The starting design is a 65-residue minibinder that lays its second strand alongside a strand of the target, a GAF domain-containing protein from Chitinophaga. All structures and outcomes here are predictions, with no measured affinities behind them.

Target sequence: MHYTSNIPASLLPDNEKERLQHLYRYEILNTAPEEIYDNIARKAMGIFNTPIACVNFVDRDHVFFKSHVGDEGCTVLPRYASFCSIAIHNRPVTVFPDTHQFPQLRANPFANGINDDNQAVRFYVGAPLRTPEGTQIGTVCAVDNVAHPSITEAQALQLFALASQVMDELNMRLRVRSLLKGKSLN

Starting design: MKVRVTDPEGEPLPPGIDLDDAPFVVINPDGSATIPTDLTPEEVEAVVRERRKDRPDVKIEVEPD

In silico complex, binder last:
Amino acid sequence: MHYTSNIPASLLPDNEKERLQHLYRYEILNTAPEEIYDNIARKAMGIFNTPIACVNFVDRDHVFFKSHVGDEGCTVLPRYASFCSIAIHNRPVTVFPDTHQFPQLRANPFANGINDDNQAVRFYVGAPLRTPEGTQIGTVCAVDNVAHPSITEAQALQLFALASQVMDELNMRLRVRSLLKGKSLN
Amino acid sequence: MKVRVTDPEGEPLPPGIDLDDAPFVVINPDGSATIPTDLTPEEVEAVVRERRKDRPDVKIEVEPD
């Protein structure tokens, strides 16, 4: 039992230390909302016709919501309870059609909505934010309080393309910062 | 075709689907994952075995429908 967080070992990727180093270099955590990411989340919302969509980054102990369209109050969630903590393990888009069907999620406060079915995350779909090194630092996701029994390949590819747009923006900013400081992007 | 990946040691949920050919993976209530793919079960198994050498007991089956 060799871990330094409350996250179960089964939810930590094998390359967690490297993953966090790659995340931190983008300097995106705890920054103000920006329209470019809100627009990407709104497109994700449109793909799946959900009331909520997000651009988020999975830090060591919490998930930071750079964009959280459809829910105005939440910028941070515990990592151990988030579906994004599972989604960053998968290279394809991750789909939970209905969390209500999962007995192991009954106690999860996001799946059960804490006695409010309108707040329950029943449907989750998330595409990983993949760095050039292959680590996955967050997701673009859409969630609904109503189950979605399936998604299409076209929807998955559209969501993955949105995740790529997030990474394109982050990588461009990193390159520009490096050039302005006189440093290589290596 | 749909392929079902089960990892008995990956409970409660099987993280780490490293299969670029699949557009998405559906997480099932029993902890398995269903992957729509044009790959055969043997091809999926080869990729999973190469990427998850630490998990030799992973099972890969064709899922009807």

Binder P23, V25 and I27 form backbone hydrogen bonds with target V93 and V95, while binder F24 sits among target V93, V95, I151, E153 and A156. Before the strand, a binder loop carrying I17, D18 and D20 meets target N90, R91 and P92. After it, binder P29 reaches target Q101, F102 and Q104. Each variant is made from, and compared with, the best design so far, called the reference.

The first variant changes L to M at position 19, a loop residue that only grazes target P92. The predicted effect is positive, and this becomes the reference. M19 rests against target P92 and F160, and binder P23 picks up target L157. The longer, flexible methionine probably reaches a hydrophobic patch that leucine misses.

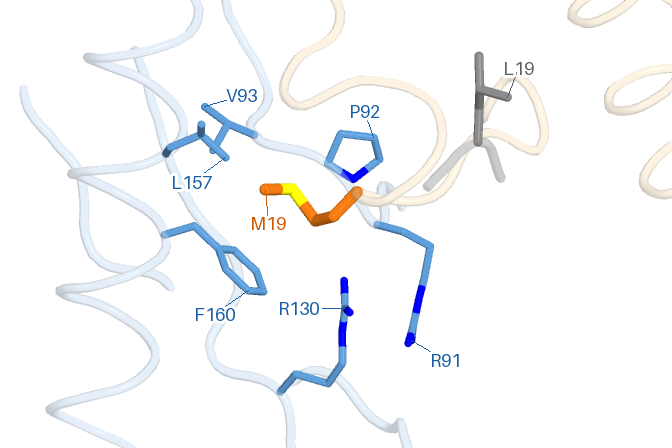
L to M at position 19 near target P92 and F160, with the old side chain in gray, the new one in orange and target residues in blue. In every panel, a dashed line is a polar contact in that particular model; some don't hold up in repeat predictions, and the text doesn't count them.

P to S at position 23 comes with F to V at position 24. The proline bonds to the backbone of target V93 and touches E153 and L157, while the phenylalanine spans the site between target V95 and A156. The modelled interaction gets much weaker. S23 keeps only target E153, V24 loses target E153 and A156, and the pose shifts, costing binder M19 its contacts. Lost hydrophobic bulk is a plausible cause, though the two changes are not separated.

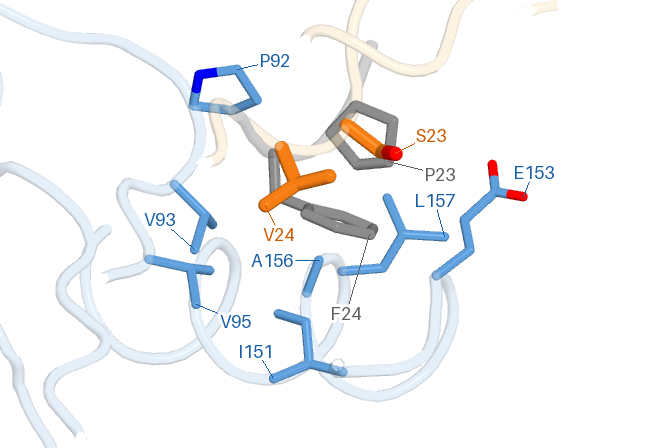
P to S at position 23 and F to V at position 24, beside target V93, V95, I151 and E153.

Another pair is I to L at position 17, which lies against target P92, and T to N at position 34, a third-strand residue with no lasting target contact. Together they are predicted to be advantageous, and both enter the reference. L17 only brushes target R91 and P92, and N34 stays off the interface, so these contacts do not explain the gain.

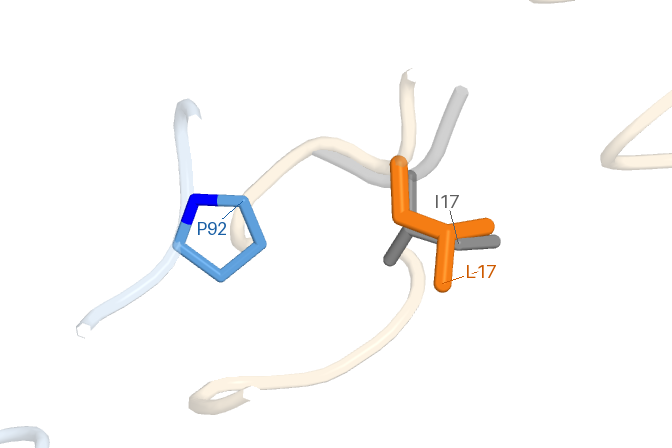
I to L at position 17, next to target P92.

L to V at position 17 is then combined with V to I at position 25. The leucine skims target R91 and P92, and the valine pairs with the target strand while touching N90 and P92. The predicted effect is strongly negative. I25 keeps the same partners, but V17 forms backbone hydrogen bonds to target N90 and R91 in a shifted pose where binder M19 leaves target P92 and F160. The new bonds may be a poor exchange for that packing.

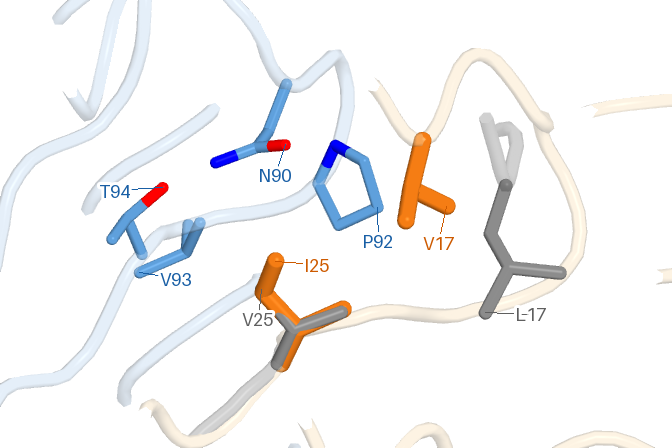
L to V at position 17 and V to I at position 25, with target N90, P92, V93 and T94.

V to I at position 25 is also made alone, at the same strand site facing target N90 and P92. It is predicted to be harmful. The contacts, including the backbone bonds to target V93 and V95, are unchanged and offer no explanation, although the extra methyl group may fit awkwardly.

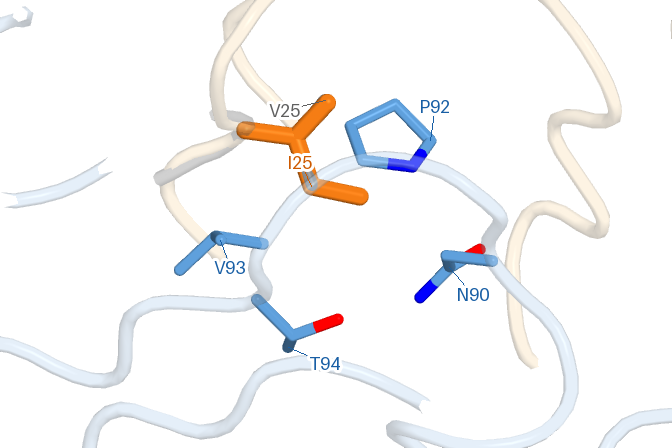
V to I at position 25, beside target N90, P92, V93 and T94.

P to R at position 29 replaces a loop residue that touches target Q101 and F102 and hydrogen-bonds through its backbone to Q104. The modelled interaction becomes far weaker. R29 lies against target F102 and P103, without the Q101 contact or the Q104 bond. Proline's rigid ring likely holds the backbone in position for that bond.

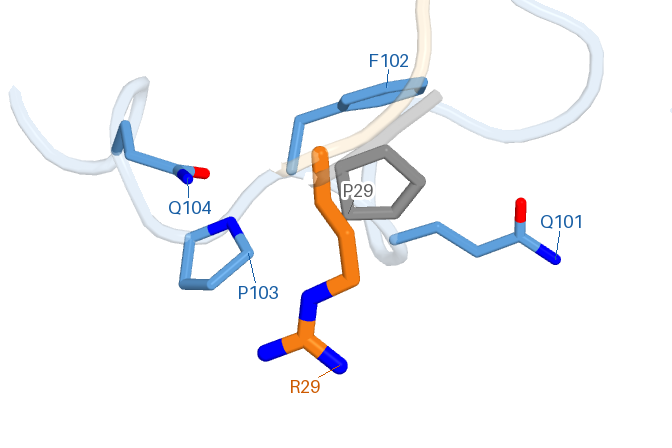
P to R at position 29, with target Q101, F102, P103 and Q104.

P to Q at position 12 alters a loop residue in glancing contact with target P8. The predicted effect is negative. Q12 finds no stable partner on the target. With so little contact involved, the cost may come from a looser binder loop.

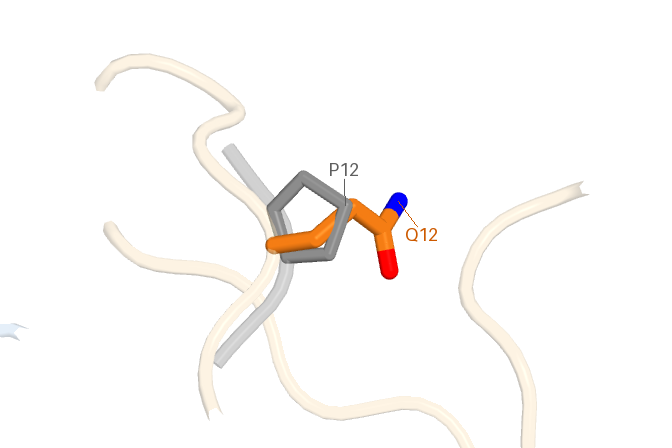
P to Q at position 12, with no target residue near enough to draw.

In the reference, binder P23 bonds to the backbone of target V93 and touches E153. Changing P to F at position 23 is predicted to be damaging. F23 keeps both interactions and adds target L157, so the contacts do not account for the loss. Proline may matter more for shaping the entry to the strand.

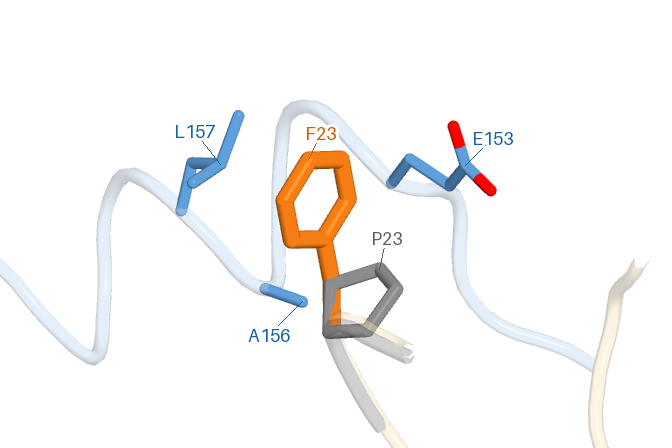
P to F at position 23, near target E153, A156 and L157.

M to F at position 19 puts an aromatic ring where methionine meets target P92 and F160. The change is predicted to be tolerated, with no clear gain, so the reference keeps methionine. F19 gives up target P92 and settles on the target helix at A156, L157 and F160, apparently trading one hydrophobic fit for a comparable one.

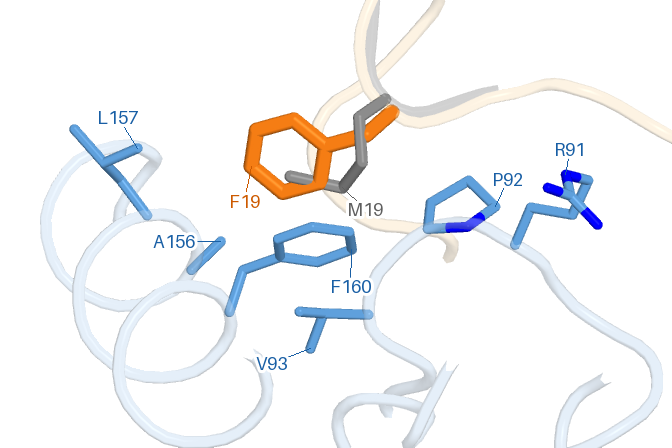
M to F at position 19, among target P92, A156, L157 and F160.

R to K at position 52 changes a residue of the binder helix that has no persistent target contact. The modelled interaction gets weaker. K52 makes a backbone hydrogen bond to target D14, but the binder moves: its M19 loses target P92 and F160, and its D18 no longer packs against target R91. The repositioning seems to cost more than the new bond returns.

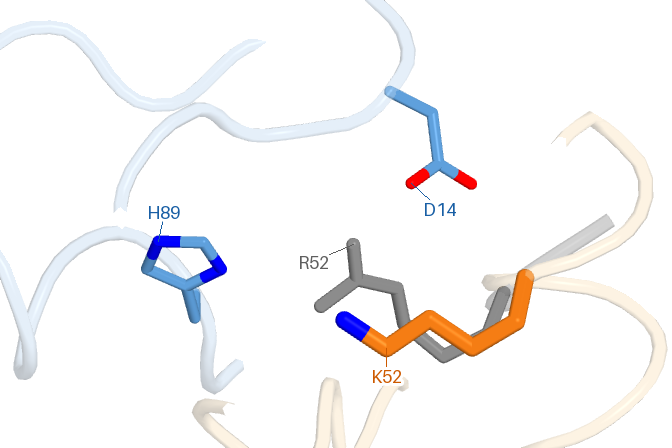
R to K at position 52, with target D14 and H89.

P to A at position 15 is paired with D to F at position 18. In this loop the proline lightly touches target N90, and the aspartate forms salt bridges with target R91 and R130. The pair is predicted to be very harmful. A15 has no steady partner, and F18 only grazes target R91. Losing the negative charge beside the arginines is the likeliest cause, though removing the proline may contribute.

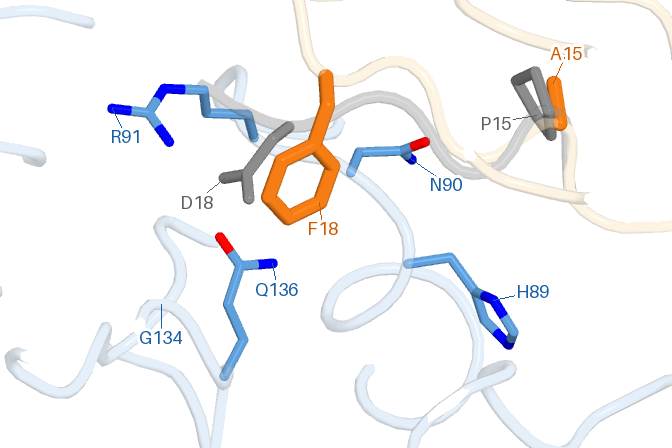
P to A at position 15 and D to F at position 18, near target H89, N90 and R91.

V to W at position 26, a strand residue resting on target P97, accompanies R to Y at position 55, a loop residue without regular target contact. The predicted effect is sharply negative. The binder cannot be placed reliably, so no new contacts can be read. Tryptophan may be too bulky for the paired strand, but neither change can be singled out.

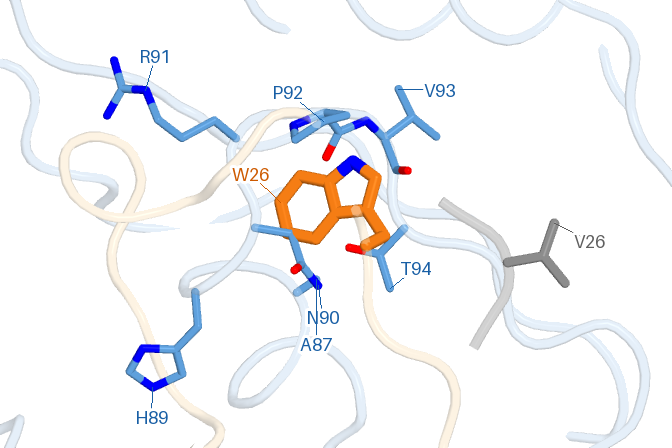
V to W at position 26, overlaid on the reference pose near target N90, R91, P92 and V93.

F to I at position 24 replaces the ring that lies among target V93, V95, I151, E153 and A156. This is predicted to be highly damaging. I24 retains only target I151 and A156. As with valine earlier, a smaller branched side chain seems unable to bridge the target's strand and helix as the ring does.

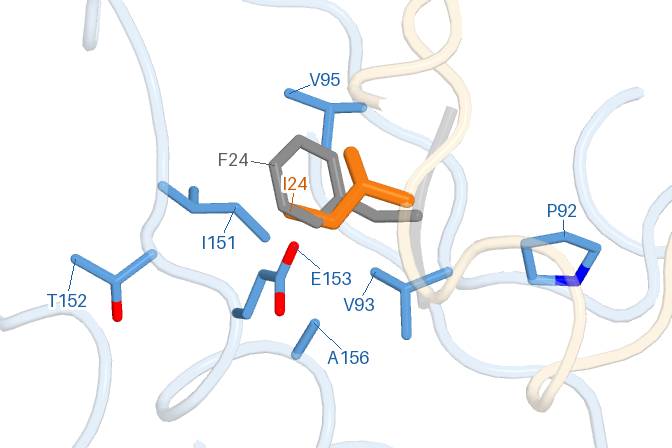
F to I at position 24, among target V93, V95, I151, E153 and A156.

L to I at position 17 restores the starting residue where leucine brushes target R91 and P92. The modelled interaction weakens greatly, showing that leucine matters when binder N34 is held constant. I17 makes backbone hydrogen bonds to target N90 and R91, the pose shifts, and binder M19 loses target P92 and F160. This echoes valine and suggests that closer contact here draws the loop away from better interactions.

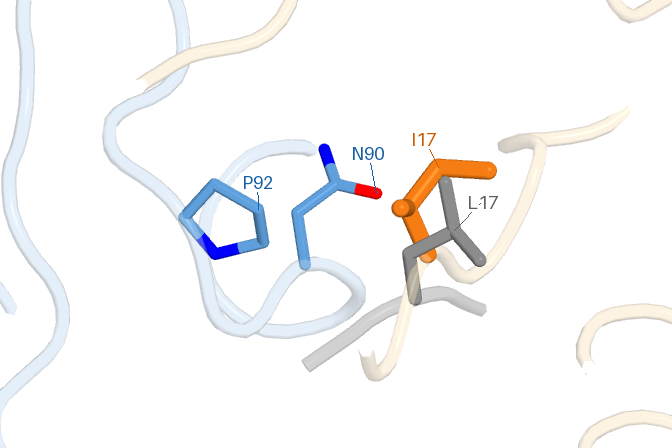
L to I at position 17, beside target N90 and P92.

L to A at position 17 trims the same lightly engaged side chain to a methyl group. The predicted effect is strongly negative. A17 bonds to the backbone of target R91 and touches P92, while binder D18 loses its salt bridge to target R130. Alanine is unbranched, so branching near the backbone cannot be the whole story. Leucine more likely supports a loop shape that keeps its neighbours engaged.

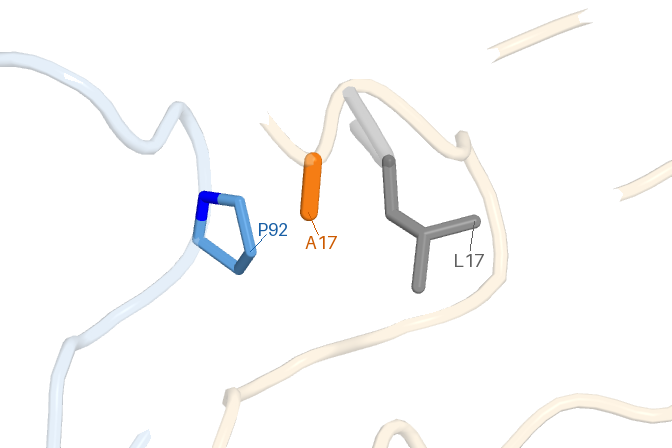
L to A at position 17, next to target P92.

The best design overall carries L to M at position 19, I to L at position 17 and T to N at position 34. Its modelled interaction is much stronger than that of the starting design, and its interface is predicted with confidence.

Final design: MKVRVTDPEGEPLPPGLDMDDAPFVVINPDGSANIPTDLTPEEVEAVVRERRKDRPDVKIEVEPD

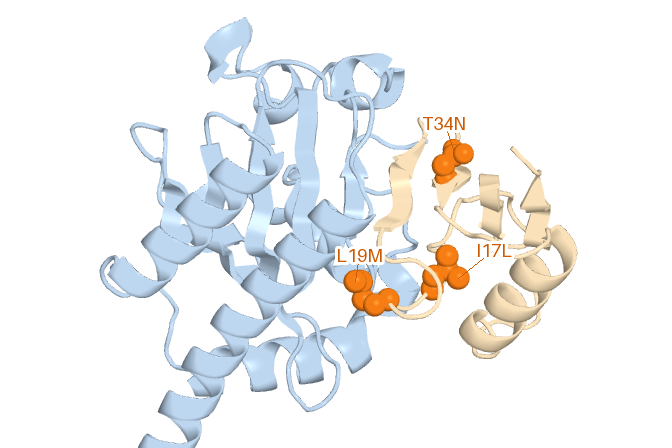
The whole final complex, with the target in pale blue, the binder in pale orange and the side chains that differ from the start as orange spheres.

Against this target, the predictions favor a binder strand paired through its backbone with target V93 and V95. They prefer a large aromatic residue, phenylalanine, at binder position 24 and a compact valine at 25. Hydrophobic binder V26 covers target P97, and binder I27 covers target T94, F96 and F102. Prolines are favored on either side of the strand, at positions 23 and 29, and also at 12.

In the binder loop before the strand, the predictions favor leucine at 17, an acidic residue at 18 facing target R91 and R130, and methionine or phenylalanine at 19 to reach target F160. They argue against shrinking position 24, enlarging position 25, or gaining backbone hydrogen bonds at position 17 at the expense of the neighbouring salt bridges and hydrophobic packing.